# Editing a nanobody against a fibronectin type-III domain protein

The target is a fibronectin type-III domain-containing protein from Bacteroidota.

Target sequence: MKKLLYTIALTSILISCGGGGGGDTPPDPVETNEAPSTPTLTYPTNNMLCIDNSVPFTWNVSSDPEGNTITYQIQVAKDNQFSQIAHTLTSTTAAQTIALEKGVAYYWRVKATDSKNASSNYSSTFQFYTEGTGVTNHLPFAPVLVKPVLNATVQTATATLEWTASDVDTSDALTYDVYVGTSNPPTAKLGDNISANSLTVSVNASTNYYWKVVVKDNKGGQTIGQIWNFVTD

Starting nanobody, numbered sequentially along the chain: DVQLQESGGGLVQAGGSLRLSCAASGSIDSLELLGWWRQAPGKEREFVARIVGLRYIELADSVKGRFTISIDSAENTLALQMNRLKPEDTAVYYCFASNYGKYWGQGTQVTVSS

Predicted starting complex, target first:
């Protein structure tokens, strides 16, 4: 038995630049890639009551400055700080349908990412409520911070605290309890059942302050906001 | 305020077709979600078909391939073409629209006889 070992060396002729190609060509310019535009949300609209817990989320299509393809990430959470995320999903279109629980307040936002991994900021946060079986009153949505932004430095002897709030029941009158102090959690109620969306308080210099808003409807429902903070100079 | 009015319901034999129409009092193009829901006797109202953002169409699994939803912006109407109807499609059909509020039509009866 003669085994004919035929080794075919498949020589890919690599045209090596023979090390001495000492002429420098300039490198090609480095291409920059810009993030896509930030999405704007369309449905569910802000503060709405959805009648179906299979919710068809839509937003406006983002643009990419270089024409790269865009993928979206949608987050749906049970809190307005996105610490209790119910869903994180991706979509190649400006839409995503998600099955949700009935009778729950949800908060949602979208960001766009191009094929080279540059991402927009998240959109503004929208909030909505899914209708529950037999529910007669919906709790207010969690309040949204306006001023001072978290960890902001306030340089005056007073701080103006500002928030927004809403309820799916547009006939509800909302009132607020506002707690402000140097302890966390704050215990002093400086706004007591007020109707304004702001409160101006006196502050000491060089002090950390904590505050929260309790949103109350006229039907005995309430929602306790998160603790916000600022510092004074 | 948007007012919605359905038409085109009626009695039809199994395998037949009906076309429902929904007239809106305001511009239909300003509404973020437009759709059809139905309610059979003794059952909860259930989703049939919707158009979201005037372009994303969804149909319930039970009607895919048989029903078509469309908008006629010139007539300011939402339509539901229902083909190959089954007795199980018997229900009151409601037009629905939403943006930051929700608007229901009065409903139109569809009866599919065996």
């Amino acid at each position: 038995m003669k085994k004919l070992l035929y080794t075919i060396a498949l020589t890919s002729i690599l045209i090596s630049c023979g090390g001495g190609g000492g002429g420098d060509t300039p490198p090609d310019p480095v291409e920059t890639n810009e993030a896509p535009s930030t999405p704007t949300l369309t449905y569910p609209t802000n503060n709405m009551l959805c009648i179906d817990n299979s919710v068809p989320f839509t937003w406006n299509v983002s643009s990419d400055p270089e024409g790269n393809t865009i993928t979206y990430q949608i987050q749906v959470a049970k809190d307005n700080q996105f610490s209790q995320i119910a869903h994180t999903l991706t979509s190649t279109t400006a839409a995503q349908t998600i099955a949700l629980e009935k009778g729950v307040a949800y908060y949602w936002r979208v960001k766009a990412t191009d094929s080279k991994n540059a991402s927009s900021n998240y959109s503004s946060t929208f909030q909505f409520y899914t209708e529950g079986t037999g529910v007669t009153n919906h709790l207010p949505f969690a309040p949204v911070l306006v001023k001072p932004v978290l960890n902001a430095t306030v340089q005056t002897a007073t701080a103006t605290l500002e928030w927004t709030a809403s309820d799916v029941d547009t006939s509800d009158a909302l009132t607020y309890d506002v707690y402000v102090g140097t302890s966390n959690p704050p215990t002093a109620k400086l706004g007591d059942n007020i109707s304004a969306n702001s409160l101006t308080v006196s502050v000491n210099a060089s002090t950390n302050y904590y505050w929260k808003v309790v949103v109350k409807d006229n039907k005995g429902g309430q929602t306790i906001g998160q603790i916000w903070n600022f510092v004074t100079d | 305020d948007v007012q919605l009015q359905e038409s085109g319901g009626g009695l039809v034999q199994a395998g037949g077709s009906l076309r429902l129409s929904c007239a809106a009092s305001g511009s239909i193009d300003s509404l973020e979600l437009l759709g059809w829901w139905r309610q059979a006797p003794g059952k909860e109202r259930e989703f049939v078909a919707r158009i979201v953002g005037l372009r994303y169409i969804e149909l319930a699994d039970s009607v895919k391939g048989r029903f078509t939803i469309s908008i006629d912006s010139a007539e300011n109407t939402l339509a539901l073409q229902m083909n190959r109807l089954k007795p199980e499609d018997t229900a009151v059909y409601y037009c629905f629209a939403s943006n930051y509020g929700k608007y229901w039509g009065q409903g139109t009866q569809v009866t599919v006889s065996s």

All structures and binding effects here are model predictions, so experiments might show something different.

## Tryptophan in place of Arg50

The binder's Arg50, in CDR2, formed a salt bridge with the target's Asp52, hydrogen-bonded to the backbone of Ser54 and packed on Pro56. With tryptophan there, predicted binding suffered. The variant had no reliable pose, perhaps because a rigid, neutral ring could not reproduce arginine's polar contacts. The starting design remained the running best.

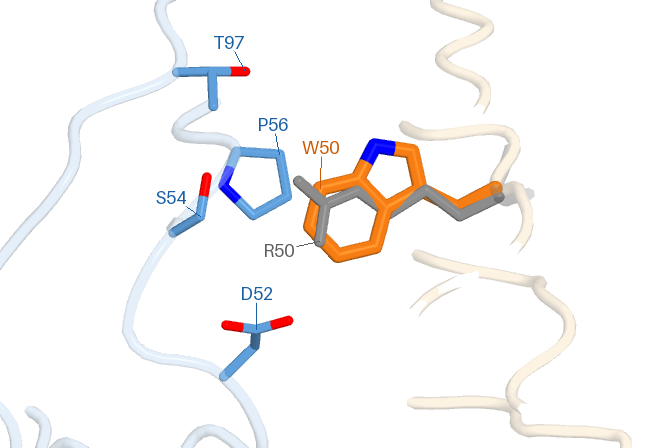
Tryptophan (orange) in place of Arg50 (gray), with the target's Asp52, Ser54, Pro56 and Thr97 in blue. Only one of the repeated predictions is pictured each time, with dashes for its possible hydrogen bonds; the description keeps to bonds found in a majority of the models.

## Valine in place of Asn99

In CDR3, Asn99 made a backbone hydrogen bond to the target's Thr45. The valine variant was a weaker predicted binder than the running best and was dropped. It could not be placed with confidence. Valine keeps the same backbone atoms, so its branched, nonpolar side chain may have disturbed the loop's shape.

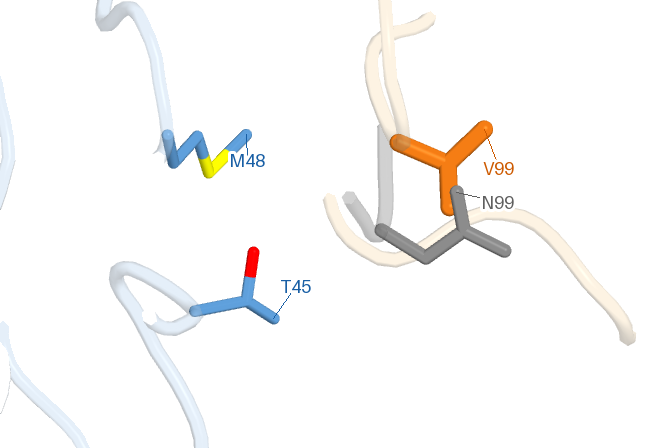
Valine in place of Asn99, with the target's Thr45 and Met48.

## Asparagine in place of Arg55, histidine in place of Phe96

The binder's Arg55 only grazed the target's Trp59, Val61 and Ala94, while its Phe96 packed on Ile51. Where both edits were made, predicted affinity was roughly preserved. Asn55 made no lasting contact and His96 still lay against Ile51, suggesting that another flat ring could serve there. Neither edit was kept.

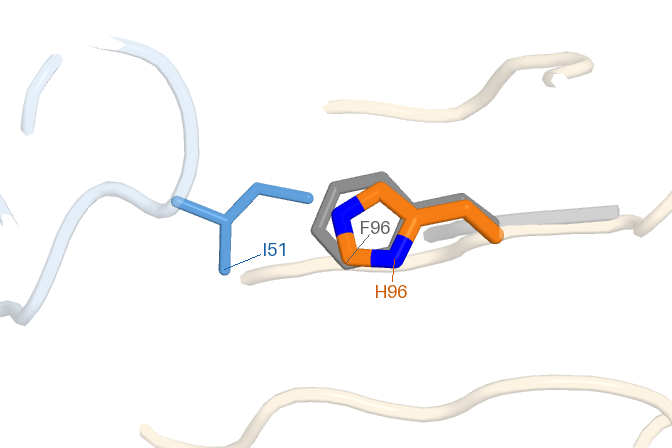
Histidine in place of Phe96, with the target's Ile51.

## Glutamine in place of Glu32, tyrosine in place of Leu33

Both original CDR1 residues packed on the target's Tyr43. With this pair of edits, predicted binding improved, and the design became the running best. Gln32 kept its contact, while Tyr33 reached across the target's Tyr43, Ile51 and Pro56. The larger ring probably covered more of this hydrophobic patch, though this design alone could not separate the two edits.

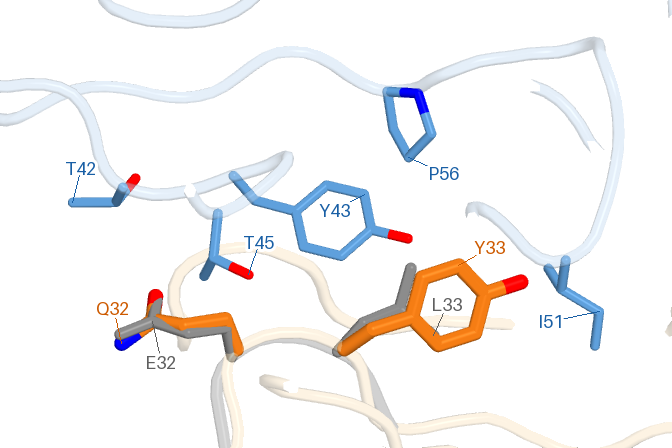
Glutamine in place of Glu32 and tyrosine in place of Leu33, with the target's Thr42, Tyr43, Ile51 and Pro56.

## Serine in place of Gly53, asparagine in place of Glu58

In CDR2, Gly53 brushed the target's Thr42 and Thr58, and Glu58 both packed on and hydrogen-bonded to its Thr97. The variant was a much weaker predicted binder and was discarded. No dependable pose emerged. The shorter, neutral asparagine may have missed Thr97, or serine may have strained a loop that relied on glycine's flexibility.

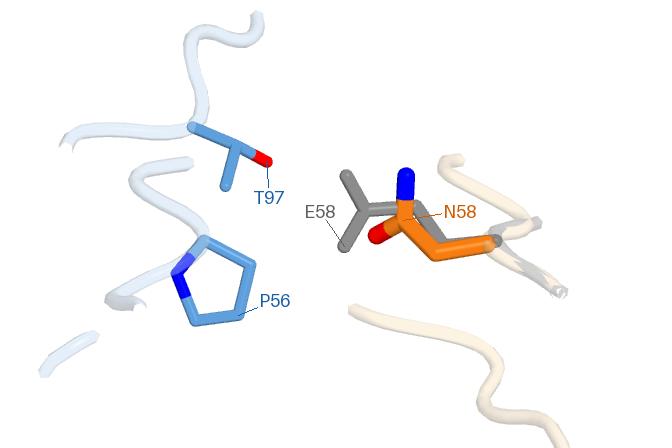
Asparagine in place of Glu58, laid onto the earlier design's pose, with the target's Pro56 and Thr97.

## Tryptophan in place of Tyr33, aspartate in place of Tyr56

The binder's Tyr33 covered the target's Tyr43, Ile51 and Pro56. Its Tyr56 rested on Thr58, Ala94 and Ala95 and hydrogen-bonded to the Ala94 backbone. With both replaced, predicted affinity fell sharply, and the tyrosines stayed. The variant's placement was uncertain. Tryptophan may have been too bulky, or aspartate too small and charged for a packing role.

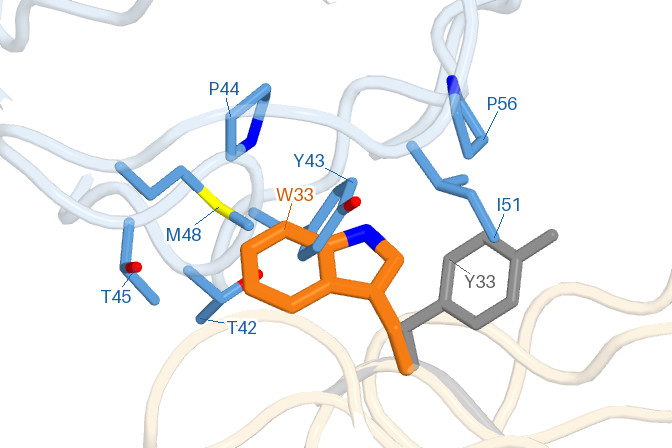
Tryptophan in place of Tyr33, laid onto the earlier design's pose, with target residues including Tyr43, Ile51 and Pro56.

## Glycine in place of Tyr56, glutamine in place of Glu58

These two binder residues held neighboring parts of the target, Tyr56 at Thr58, Ala94 and Ala95, and Glu58 at Thr97. Predicted binding suffered badly, and the pair was rejected. Again there was no trustworthy pose. Glycine removed a whole ring and glutamine removed a charge, and either could have loosened CDR2's hold.

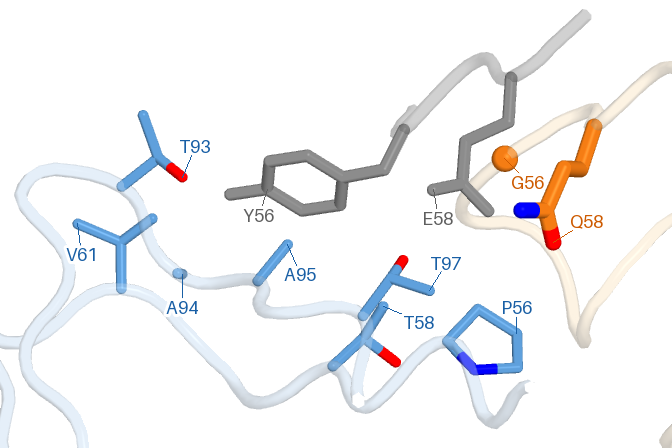
Glycine in place of Tyr56 and glutamine in place of Glu58, with the target's Thr58, Ala94, Ala95 and Thr97.

## Leucine in place of Tyr33, valine in place of Gly53

Tyr33 spanned the target's Tyr43, Ile51 and Pro56, while Gly53 sat lightly against Thr42 and Thr58. This variant was a weaker predicted binder and was set aside. Leu33 reached only Tyr43, and Val53 merely skimmed Thr42, Tyr43 and Thr58, so the bulk added in CDR2 apparently did not repay the packing lost in CDR1.

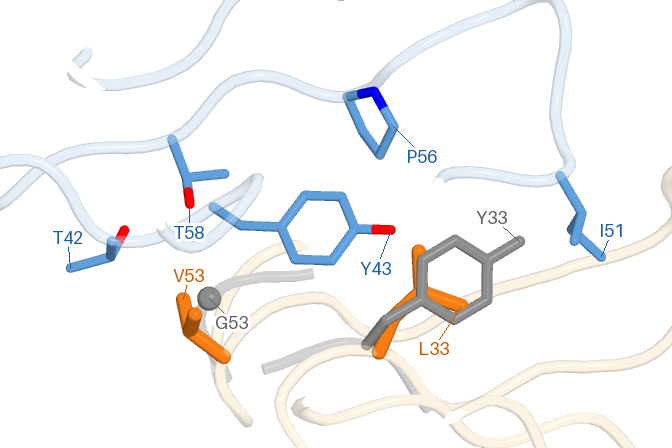
Leucine in place of Tyr33 and valine in place of Gly53, with the target's Thr42, Tyr43, Ile51, Pro56 and Thr58.

## Isoleucine in place of Tyr100

Tyr100, in CDR3, packed on the target's Thr45. Where isoleucine took its place, predicted affinity climbed, giving a new running best. Ile100 made only glancing contact with Thr45, Asn46 and Met48, and the binder's Lys102 lost a salt bridge to the target's Glu131. These contacts do not explain the gain, although a smaller side chain may have let the loop settle more comfortably.

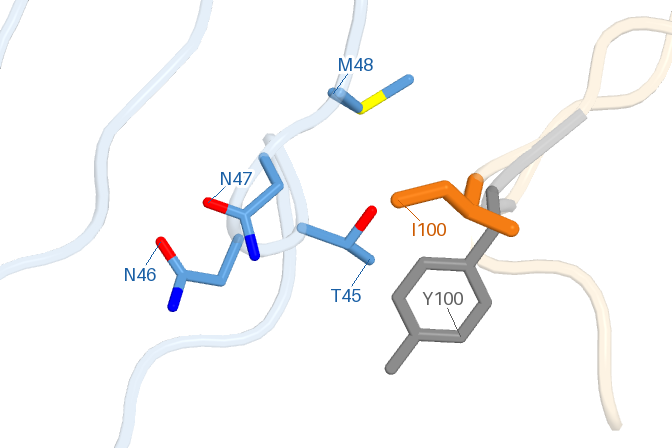
Isoleucine in place of Tyr100, with the target's Thr45, Asn46, Asn47 and Met48.

## Leucine in place of Tyr33

Here the only edit was at Tyr33, which still lay across the target's Tyr43, Ile51 and Pro56. Predicted binding suffered greatly, and tyrosine was retained. Leu33 touched Tyr43 and Pro56 but missed Ile51, and the return of the salt bridge from Lys102 to the target's Glu131 did not compensate. This isolated the value of Tyr33, which probably lay partly in its reach.

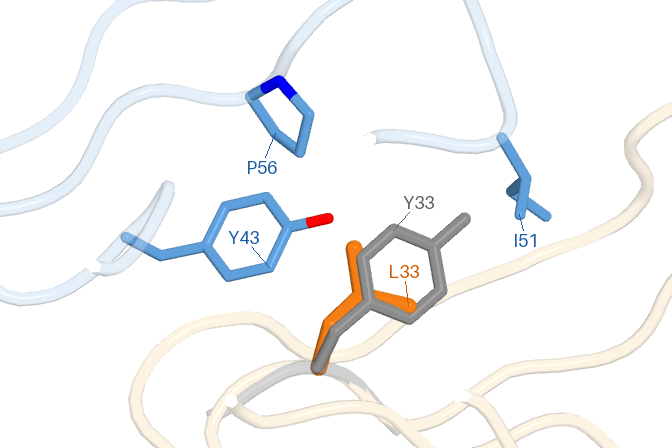
Leucine in place of Tyr33, with the target's Tyr43, Ile51 and Pro56.

## Histidine in place of Gly101

Gly101, in CDR3, had no persistent contact with the target. The histidine variant was predicted to bind about as well as the running best. His101 made no steady contact either, so the position probably faced away from the interface. Glycine stayed.

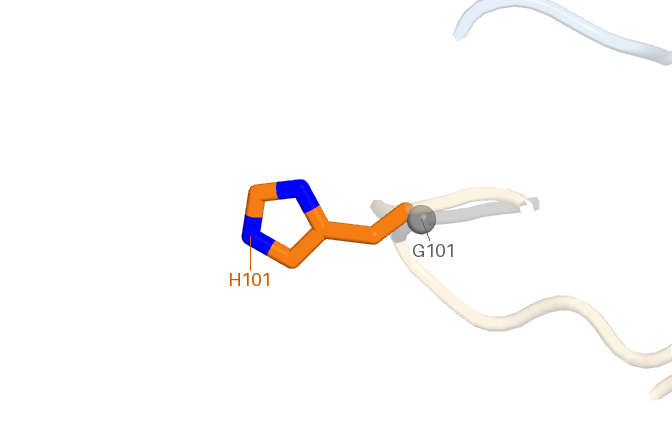
Histidine in place of Gly101, with no target residue near enough to be drawn.

## Phenylalanine in place of Tyr33, valine in place of Ile100

Tyr33 packed on the target's Tyr43, Ile51 and Pro56, and Ile100 lightly touched Thr45, Asn46 and Met48. Where both were trimmed, predicted affinity dropped steeply, so neither edit was carried forward. The variant had no convincing pose. Losing just a hydroxyl and a carbon's worth of side chain seemed to matter, but which loss counted more was unresolved.

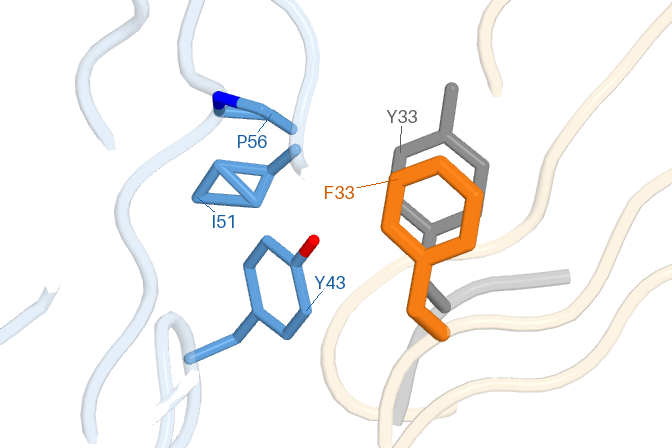
Phenylalanine in place of Tyr33, with the target's Tyr43, Ile51 and Pro56.

## Isoleucine in place of Val52, serine in place of Arg55

The binder's Val52 sat on the target's Tyr43, Pro56 and Thr58, while Arg55 grazed Trp59, Asn60 and Val61. Predicted binding suffered, and the running best stood. Ile52 kept the same partners and Ser55 had no steady ones. The binder's Tyr56 gained packing on Pro56 and a hydrogen bond to Thr97, and Lys102 regained Glu131. The contacts leave the loss unexplained, though isoleucine may have crowded a snug site.

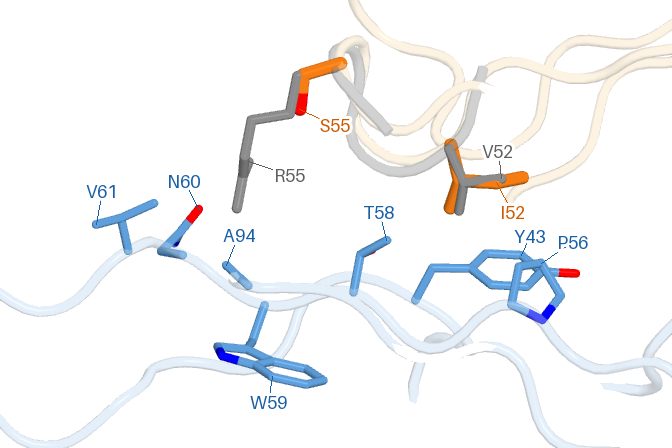
Isoleucine in place of Val52 and serine in place of Arg55, with target residues including Tyr43, Pro56, Thr58 and Trp59.

## Lysine in place of Glu58, aspartate in place of Lys102

Glu58 hydrogen-bonded to the target's Thr97, and Lys102, in CDR3, packed on its Ile51. With both charges reversed, the variant was a far weaker predicted binder and was discarded. It found no reliable pose. Lysine cannot accept a hydrogen bond as glutamate does, while aspartate lacks lysine's long hydrocarbon stem and might be repelled by the target's Glu131.

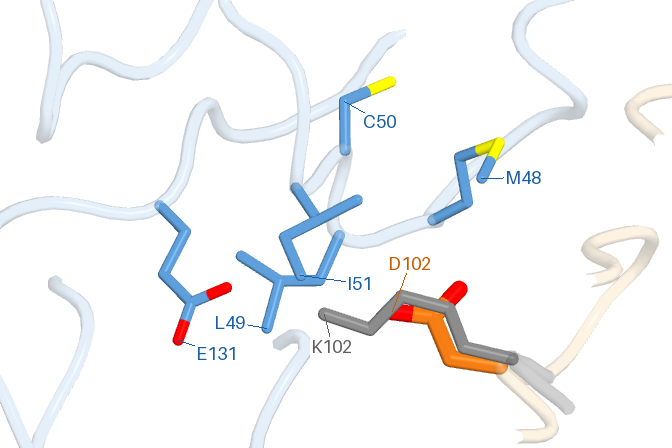
Aspartate in place of Lys102, with target residues including Leu49, Ile51 and Glu131.

## Isoleucine in place of Ser98

Ser98, in CDR3, made only slight contact with the target's Met48. With isoleucine there, predicted affinity fell a long way, and serine was kept. Ile98 packed on Tyr43, Met48 and Ile51, and Lys102 regained Glu131. However, the binder's Tyr33 and Trp104 lost Ile51, and Glu58 stopped packing on Thr97. The added bulk probably wedged established contacts apart.

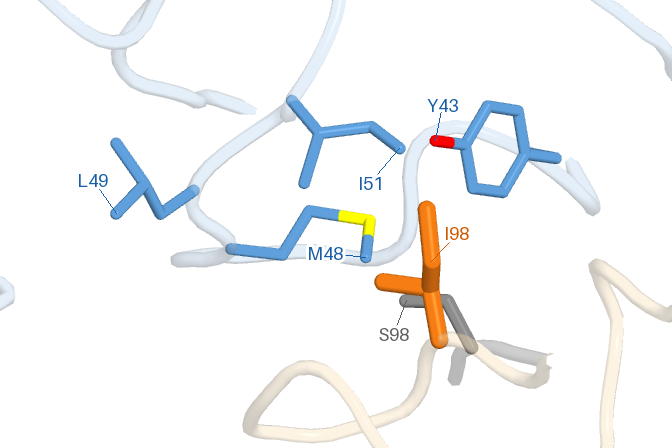
Isoleucine in place of Ser98, with the target's Tyr43, Met48, Leu49 and Ile51.

## Histidine in place of Glu58

Glu58, packed against and hydrogen-bonded to the target's Thr97, was changed alone this time. Predicted binding suffered severely, so glutamate stayed. His58 hardly reached Pro56 and Thr97, and the binder's Tyr33 lost Ile51, although Lys102 recovered its salt bridge. Every design replacing Glu58 had fared badly, suggesting that both its length and its carboxylate suited Thr97.

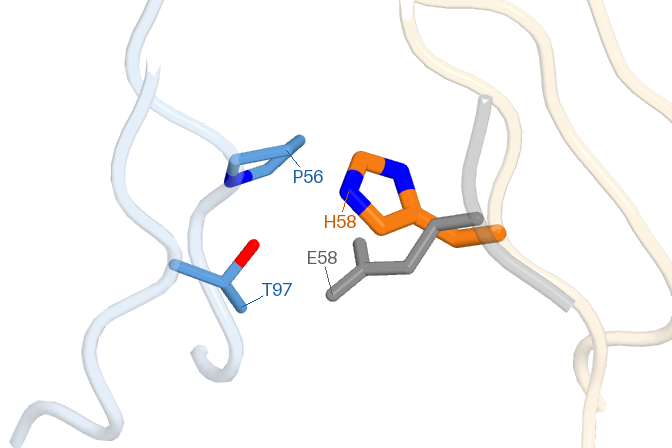
Histidine in place of Glu58, with the target's Pro56 and Thr97.

## Serine in place of Arg55, aspartate in place of Asn99

Arg55 skimmed the target's Trp59, Asn60 and Val61, and Asn99 by now only brushed Thr45 and Met48. This variant was a stronger predicted binder, and both edits were kept. Ser55 made no steady contact, and Asp99, which unlike valine preserves asparagine's shape, kept the same light ones.

Elsewhere, the binder's Tyr56 gained packing on Pro56 and a hydrogen bond to Thr97. Lys102 hydrogen-bonded to the target's Leu49 backbone, while Trp104 lost Ile51. The Tyr56 shift had appeared in the other Ser55 design too, hinting that serine let CDR2 reseat, but neither edit can be credited alone.

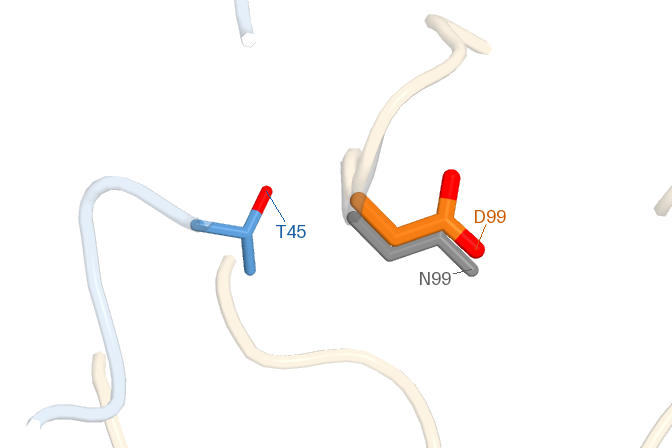
Aspartate in place of Asn99, with the target's Thr45.

## What this target wants from a binder

That last design was the best overall, with a confidently modelled interface and far better predicted binding than the start. It carried Gln32, Tyr33, Ser55, Asp99 and Ile100.

Final sequence: DVQLQESGGGLVQAGGSLRLSCAASGSIDSLQYLGWWRQAPGKEREFVARIVGLSYIELADSVKGRFTISIDSAENTLALQMNRLKPEDTAVYYCFASDIGKYWGQGTQVTVSS

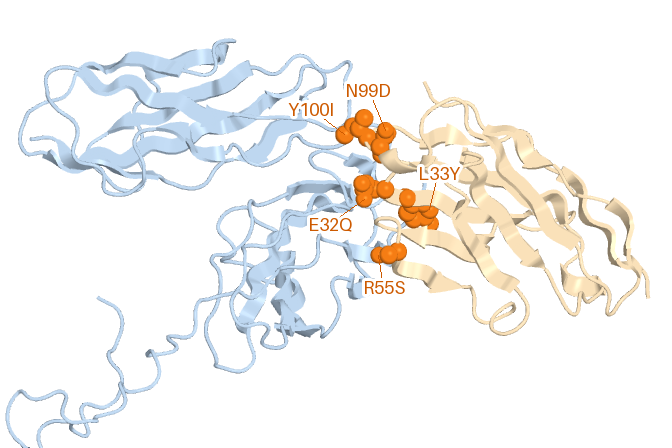
The final complex, with the target in pale blue, the binder in pale orange and side chains that differ from the start as orange spheres.

The predictions favor close coverage of the target's Tyr43, Ile51 and Pro56. Tyrosine at binder position 33 spanned all three, supported by a compact Val52 and by Trp37, Phe96 and the stem of Lys102 around Ile51. Beside that patch, they favor Arg50 for its long reach to the target's Ser54 backbone, an aromatic Tyr56 over Thr58 and Ala95, and Glu58 hydrogen-bonded to Thr97. In CDR3, they favor a small residue at 98, asparagine or aspartate at 99, and isoleucine at 100, which finally packed on the target's Asn47 and Met48.

They argue against replacing the binder's Tyr33, Arg50 or Glu58, and against added bulk at 98, where new contacts displaced existing ones. The salt bridge from Lys102 to the target's Glu131 does not look worth pursuing, since it kept returning in designs predicted to bind less well.